Fitting a minibinder to a TonB C-terminal domain

An exposed strand edge offers backbone hydrogen bonds, but water can satisfy those just as well. A binder has to pair with the edge while also covering the greasy side chains nearby and accommodating the charges among them. That is the problem posed by this site on a TonB C-terminal domain-containing protein from Bacteroidota, approached here with a 65-residue minibinder.

Target sequence: MSINIVNMRKFILVTAMLFFISQIVFGQKNDDFPSFEKFYSSMTHTMRYPSILQENCASTLTLMKVIFDNKGEIDSLTFSDSAHPKFVEYMQTIKGQLDFKSIYKDLKQKGYASKPILIPFCIDFEKIGECRSKITASDLKNMYLFSGKQFSGEYFLYPNIYFRYVVGRTHEEHF

Starting binder: MVRALPPQPIRFPADPKIVRDAVDEVLERNFGDLDIENLADSFLENHQEILEIIERANERERRRR

This is the structural model for those sequences.
Amino acid sequence: MSINIVNMRKFILVTAMLFFISQIVFGQKNDDFPSFEKFYSSMTHTMRYPSILQENCASTLTLMKVIFDNKGEIDSLTFSDSAHPKFVEYMQTIKGQLDFKSIYKDLKQKGYASKPILIPFCIDFEKIGECRSKITASDLKNMYLFSGKQFSGEYFLYPNIYFRYVVGRTHEEHF
Amino acid sequence: MVRALPPQPIRFPADPKIVRDAVDEVLERNFGDLDIENLADSFLENHQEILEIIERANERERRRR
Repeated sequence: MSINIVNMRKFILVTAMLFFISQIVFGQKNDDFPSFEKFYSSMTHTMRYPSILQENCASTLTLMKVIFDNKGEIDSLTFSDSAHPKFVEYMQTIKGQLDFKSIYKDLKQKGYASKPILIPFCIDFEKIGECRSKITASDLKNMYLFSGKQFSGEYFLYPNIYFRYVVGRTHEEHF
Repeated sequence: MVRALPPQPIRFPADPKIVRDAVDEVLERNFGDLDIENLADSFLENHQEILEIIERANERERRRR
């Protein structure tokens, strides 16, 4: 059984076998969005998961809603209700360092840049030797609410972003 | 086996019950708790299944009109 960001099944089942036909088919769909790797890379270089979430061993599961202006700048960046307020605040602080411009460029080329963009977003947190975060039923329910209300209308669904955030214990704790 | 939805235009229906019922159906199928060792799998499976239910509801609504 596989899941998900098209290529998650390939990572879980057989990552070393890039020449298999099923991986090739899934790779072609991912290749249609060169912005994905660029945005993901900007995340790995910029993200410092807020300390309150690390202290609580909390994952983040949310929909990022992005609206671009006519120049490709972010007009609106909002998060569904499953995201902790401190995570939302942090993301607003770093959004200028994230490669949203590549996303805009891809979508403009494809004719979708004027639509609100939904980016399903998961941070899977682990503190080695202490805790591994988990997801709850409430997280999934709140993921589809904005300010307590179900949103409606037309959107563009961007590829799912899954980011595992792992921190180690100090050397003093490991001995 | 649940197939991933590709990046695509998507519609969320105006009736809030449709999305709420899709979420509840998927949560009931999966016994409520998510396995932490499979968080990526659990996220992707549940999220994609919810979106598929929503798309089927959109298709049914479109055919009536």

All the structures and binding effects that follow are predicted by computer, and none has been measured.

At the start, a short binder strand pairs with the target around Tyr155 and Leu157. The binder's first helix lies along the target helix bearing Leu140, Lys141 and Tyr144, and its second helix reaches the target's sheet near Pro120. Each mutant changes the binder and is compared with the best design so far, initially this starting one.

The first mutant is Ile50Val, and its predicted effect is neutral. Valine, one carbon shorter, still touches target Tyr144 from the second helix. The pose shifts, with binder Val23 picking up target Leu140 while binder Asn46 loses it and binder Phe43 leaves target Met143. These exchanges appear to cancel, and Ile50 stays.

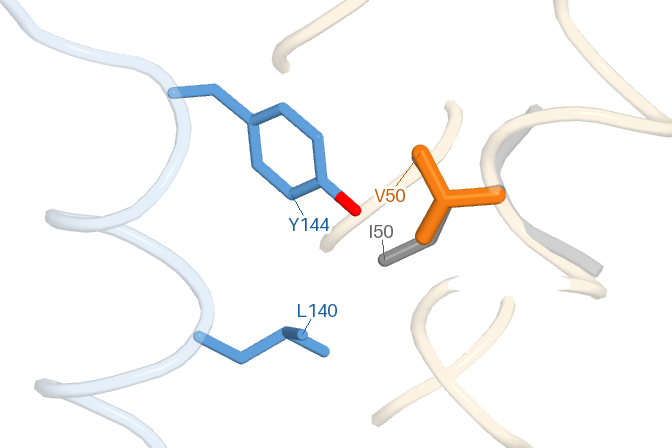
Ile50Val beside target Leu140 and Tyr144, with the old side chain gray, the new one orange and target residues blue. Only one of the repeated predictions is pictured each time, with dashes for its possible hydrogen bonds; only those that persist from model to model count as bonds in the text.

Pro7Asp, Phe12Tyr and Phe43Tyr together have a large negative predicted effect. No reliable pose emerges, so only the old contacts are known. Pro7 lay against target Phe33, Phe156 and Pro159, Phe12 against target Leu118, Phe151, Ser152 and Tyr155, and Phe43 against target Leu61, Pro120, Cys122 and Met143. Each mutation brings a polar group to a mostly nonpolar surface, where shedding water is probably costly, but their shares cannot be separated. All three are dropped.

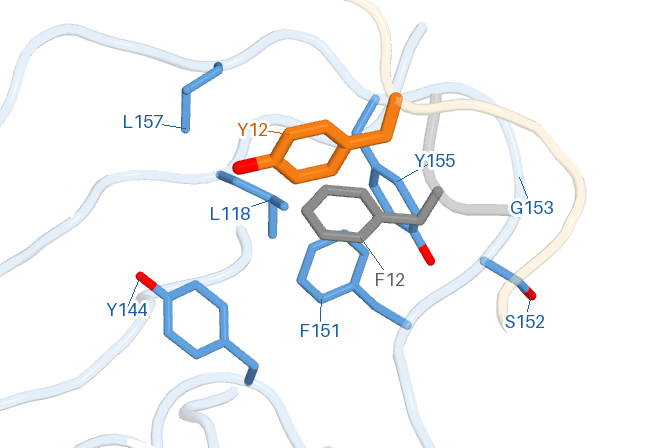
Phe12Tyr among target residues including Leu118, Phe151, Ser152 and Tyr155.

For Arg11Gln with Ala14Phe, the predicted effect is negative. On the binder strand, arginine rested against target Glu154, whereas glutamine hydrogen-bonds to the backbone of target Gly153. In the following loop, phenylalanine settles against target Ser152, which alanine only grazed. The contacts do not explain the decline, though a large ring may gain little from so small and polar a partner. Neither mutation is kept.

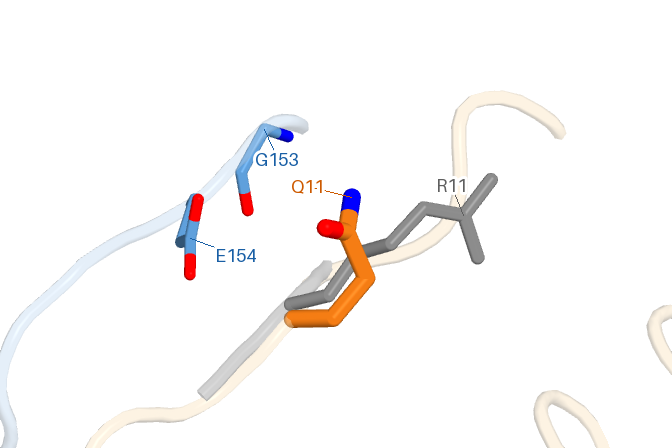
Arg11Gln next to target Gly153 and Glu154.

Phe43Trp comes next, and the predicted effect is positive. Tryptophan keeps the contacts with target Leu61, Pro120 and Cys122 and exchanges Met143 for Ile135. Nearby, binder Asn38 gains hydrogen bonds to the backbone of target Ser133 and Ile135 and leans on target Lys134. The broader indole ring probably fills this hydrophobic patch more fully and helps seat the segment before the second helix. This mutant becomes the best design so far.

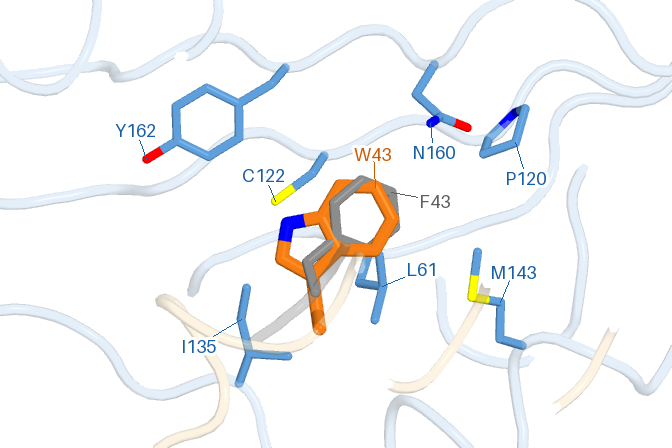
Phe43Trp with surrounding target residues, including Leu61, Pro120, Cys122 and Ile135.

Combining Trp43Tyr with Ile50Leu gives a strongly negative predicted effect. The pose moves, and tyrosine holds target Leu61 and Pro120 but trades Cys122 and Ile135 for Met143 and Asn160. Leucine touches target Tyr144, without the Leu140 contact that Ile50 had acquired. Binder Asn38 loses its new interactions, and gains elsewhere, including a salt bridge from binder Asp24 to target Lys141, do not compensate. Giving up the indole is a plausible cause, though leucine may contribute. Trp43 and Ile50 remain.

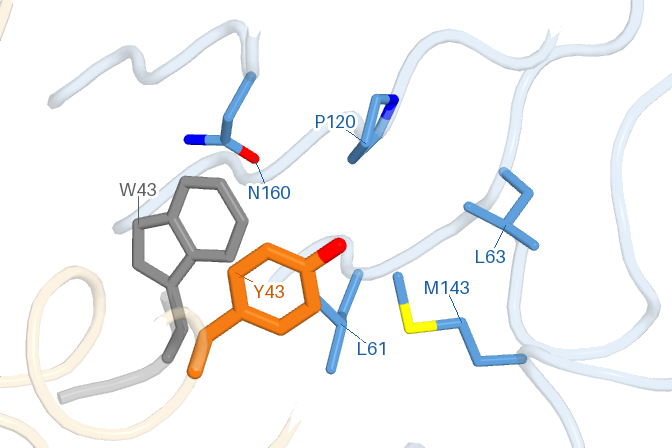
Trp43Tyr near target Leu61, Pro120, Met143 and Asn160, with the old binder superimposed on the new pose.

With Ile10Ala, Ala14Ser and Arg20Phe, the predicted effect is large and negative. Alanine preserves the strand's backbone pairing and contact with target Tyr155, but cannot reach target Leu157 as isoleucine did. Ser14 only brushes target Ser152, as before, and Phe20 in the first helix finds target Leu145 where arginine had no regular partner. Thinner hydrophobic cover over the paired strands may be responsible, although nothing here isolates it. The mutant is set aside.

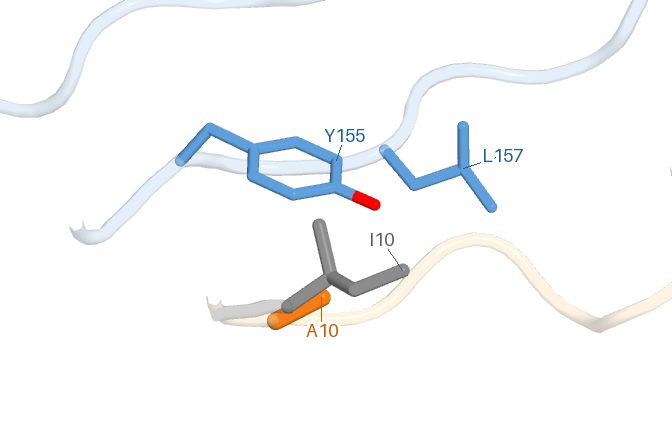
Ile10Ala opposite target Tyr155 and Leu157.

The predicted effect of Phe12Lys, Glu37Pro and Gln48Met is also strongly negative, and no pose can be trusted. Glu37 had been only marginally in touch with target Ile135 and Thr136, and Gln48 with target Asn160. Phe12 had been well surrounded, so placing a charge among target Leu118, Phe151 and Tyr155 is the obvious suspect. Proline could also disturb the binder's short second strand. None of these is retained.

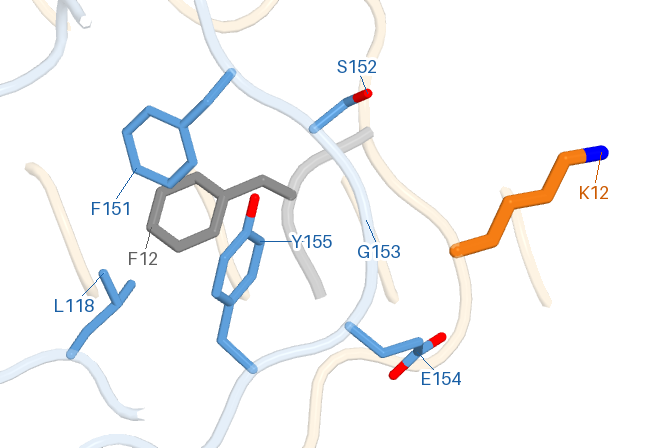
Phe12Lys near target Leu118, Phe151 and Tyr155, with the mutant superimposed on the earlier design's pose.

Arg20Tyr, Asn38Gln and Ala40Tyr produce a large negative predicted effect. The tyrosines both find partners, Tyr20 at target Gln150 and Tyr40 at target Tyr162, where the original residues made little or no contact. Glutamine, however, loses asparagine's hydrogen bonds to target Ser133 and Ile135, and binder Leu39 no longer pairs with the Ile135 backbone. The longer amide or the bulk at position 40 may pry this stretch away. The best design so far is unchanged.

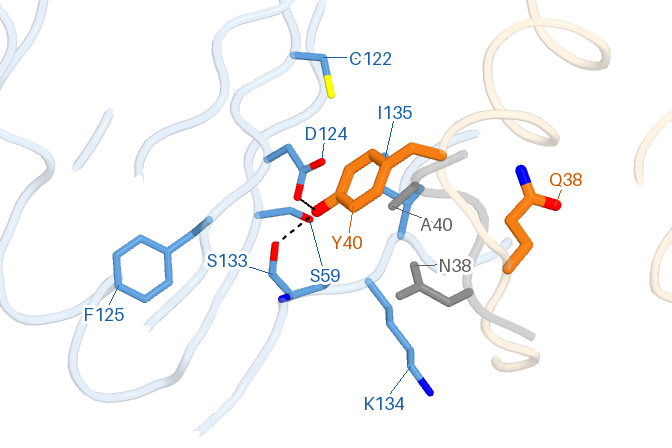
Ala40Tyr and Asn38Gln near target Asp124, Ser133, Lys134 and Ile135.

Phe31Met, in the first helix, is predicted to be neutral. Neither the ring nor the flexible methionine touches the target consistently in this pose, so little is at stake. Binder Asn38 loses its hydrogen bond to target Ser133 without apparent cost. Phe31 stays.

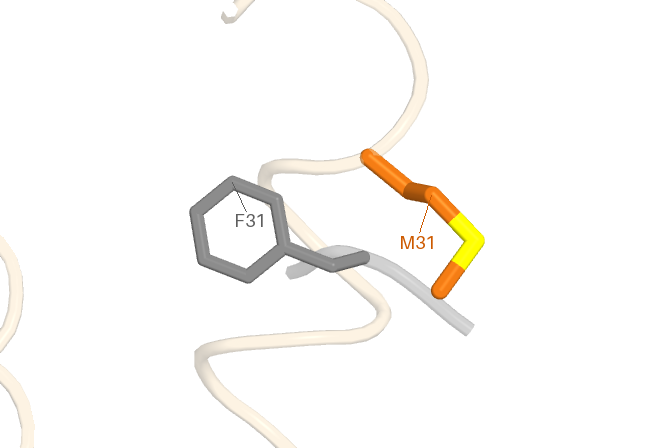
Phe31Met, with no target residue near enough to be drawn.

For Gln8Glu, Ile10Val and Leu39Ala, the predicted effect is strongly negative. Position 8 loses its backbone pairing with target Leu157 and merely skims target Tyr112. Valine keeps its backbone bond to target Tyr155 and touches Leu157, but no longer covers the Tyr155 side chain. Alanine gives up all that Leu39 did at target Ile135, Thr136 and Leu140. Both binder strands thus lose some hold, and the blame cannot be pinned on one mutation. All three are discarded.

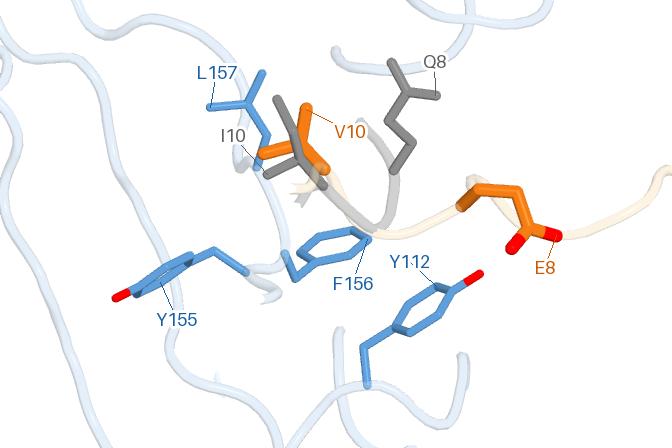
Ile10Val and Gln8Glu alongside target Tyr112, Tyr155, Phe156 and Leu157.

Pro7Ala has a neutral predicted effect. In the loop leading into the first strand, alanine meets target Phe33, Phe156 and Pro159 as proline did, and adds target Tyr158. The proline ring seems unnecessary here, but with no clear gain it is left in place.

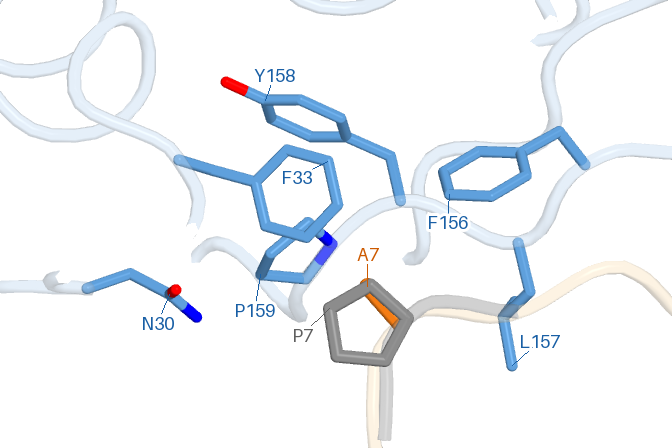
Pro7Ala near target Phe33, Phe156, Tyr158 and Pro159.

Ile36Ser with Glu37Ile leaves predicted binding about where it was. Ile36, in a loop, had no lasting contact, and serine only grazes target Lys134. Position 37 stays at the fringe of target Ile135 and Thr136 whether charged or hydrophobic. The salt bridge from binder Asp24 to target Lys141 appears again without evident benefit, and the pair is not carried forward.

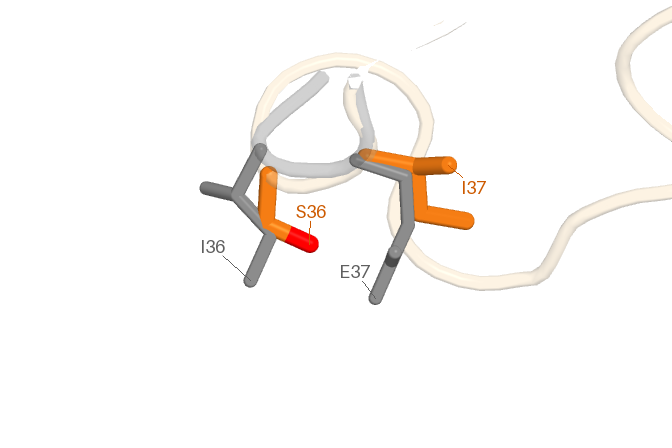
Glu37Ile and Ile36Ser, with no target residue within drawing range.

A large negative effect is predicted for Pro7Phe, Ile10Arg and Trp43Asn, which yield no dependable pose. Phenylalanine adds bulk where proline met target Phe33 and Phe156. Arginine puts a charge where isoleucine covered target Tyr155 and Leu157, and small, polar asparagine replaces the ring on target Leu61 and Pro120. Disrupting two separate hydrophobic patches at once could well explain the result. The mutant is dropped.

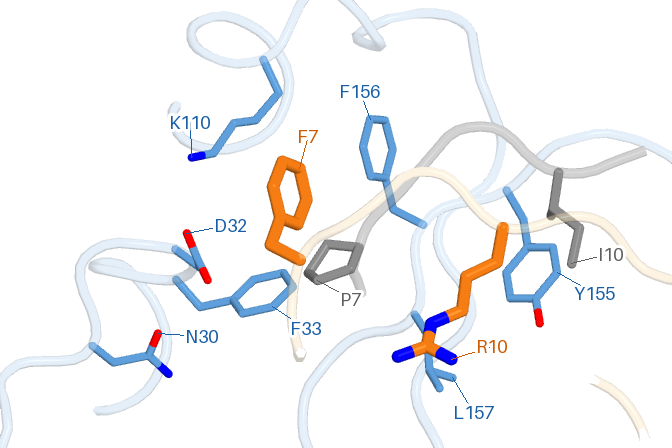
Pro7Phe and Ile10Arg with target residues including Phe33, Tyr155, Phe156 and Leu157.

Ile10Thr alone has a strongly negative predicted effect. Threonine is branched like isoleucine and keeps the backbone hydrogen bond to target Tyr155, yet its side chain covers neither Tyr155 nor Leu157. Binder Pro7 also leaves its partners, while binder Gln8 gains packing on target Leu157 and binder Trp43 on target Tyr162. This single mutation suggests that strand pairing needs a sizeable hydrophobic side chain above it, which fits the mutants carrying alanine, valine or arginine here. Ile10 stays.

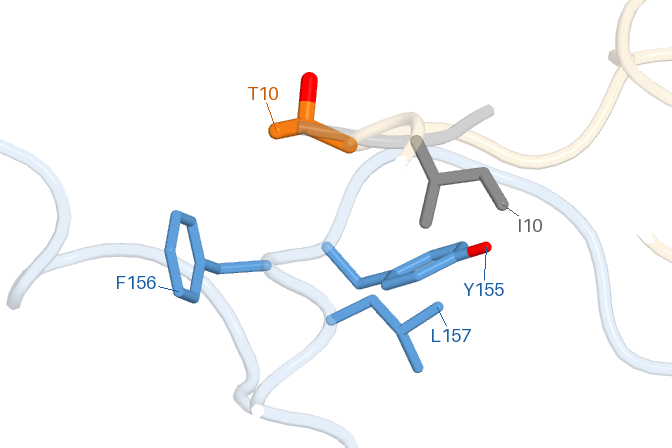
Ile10Thr across from target Tyr155, Phe156 and Leu157.

With Pro9Val, Leu27Ile and Leu39Pro, the predicted effect is positive. Valine, a residue well suited to strands, keeps target Tyr112 and swaps Phe156 for Lys115, while binder Gln8 takes up Phe156 and binder Pro7 loses its packing. Ile27 meets target Ala137, Leu140 and Lys141 just as leucine did. Binder Asp24 forms its salt bridge to target Lys141, and binder Phe31 reaches target Thr136.

Proline, which has no backbone NH, loses Leu39's hydrogen bond to target Ile135 and makes only light contact. Leucine is therefore dispensable in this setting, a caution against blaming Leu39Ala for the earlier decline. No one mutation can be credited, and all three enter the best design so far.

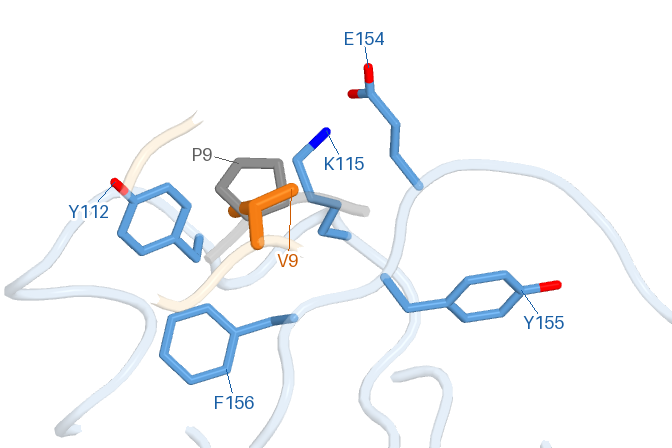
Pro9Val among target Tyr112, Lys115, Glu154, Tyr155 and Phe156.

Arg11Glu with Ile36Ser also has a positive predicted effect. Arginine lay against target Glu154, while glutamate, now of like charge, barely approaches it. Ser36 forms a backbone-to-backbone hydrogen bond with target Ala137, where isoleucine only brushed target Ile135 and Thr136. That bond is a plausible source of the gain. Since Ile36Ser was earlier part of a neutral pair, any benefit may depend on neighbors such as Pro39, and Glu11 may have a share. Both mutations are kept.

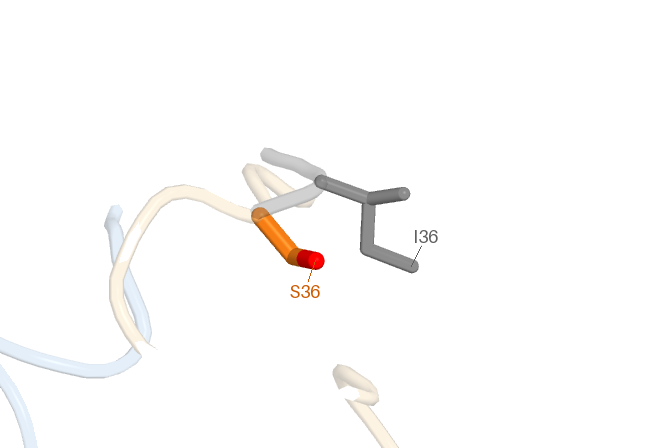
Ile36Ser, shown without target residues because none is close enough to be drawn.

For Pro7Leu, the predicted effect is neutral. Proline by now touches only target Phe33, and leucine makes no persistent contact. Binder Ile10 also loses its packing on target Tyr155, for no evident penalty in this pose. As with alanine, position 7 seems fairly tolerant, and proline remains.

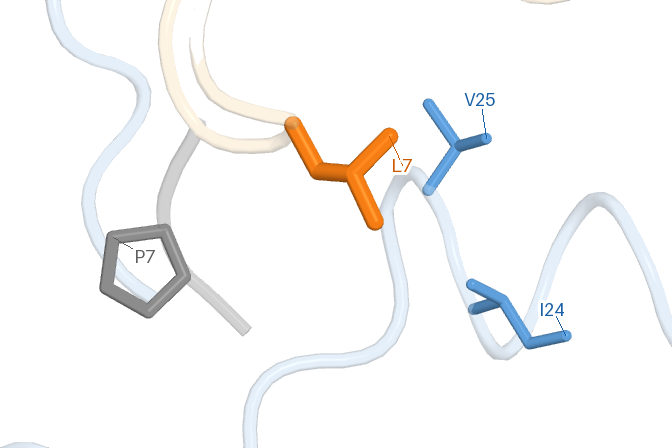
Pro7Leu near target Ile24 and Val25, with the old binder superimposed on the new pose.

The best design overall carries Pro9Val, Arg11Glu, Leu27Ile, Ile36Ser, Leu39Pro and Phe43Trp. Its predicted binding is far better than that of the starting design, and its interface is modelled with confidence.

Final binder: MVRALPPQVIEFPADPKIVRDAVDEVIERNFGDLDSENPADSWLENHQEILEIIERANERERRRR

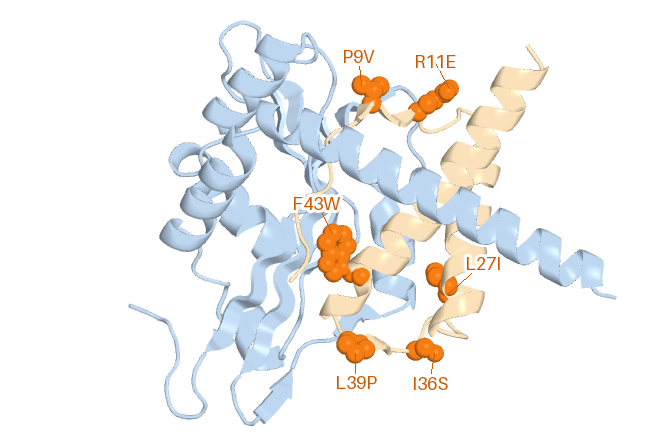
The whole final complex, with the target pale blue, the binder pale orange and side chains that differ from the start as orange spheres.

The predictions favor a binder that joins backbone pairing to hydrophobic cover. The clearest preferences are isoleucine at binder position 10, where the strand pairs with target Tyr155 and Leu157, and tryptophan at 43, over target Leu61, Pro120 and Cys122. Phenylalanine at 12, against target Leu118, Phe151 and Tyr155, also looks important, although it was never changed alone. Binder Val23, Ile27 and Ile50 supply aliphatic cover for the target helix, and the untested binder His47 hydrogen-bonds to target Tyr144. In the final model, binder Leu34, Ser36, Asn38 and Ala40 make backbone hydrogen bonds along target Ser133 to Ser138, so main-chain fit probably counts most in that stretch.

The predictions argue against smaller or more polar side chains at binder positions 10, 12 and 43, and show no reward for mutants that add aromatic rings at 14, 20 or 40. Positions 7, 31 and 50 tolerate some nonpolar substitutions, but offer no predicted gain from them.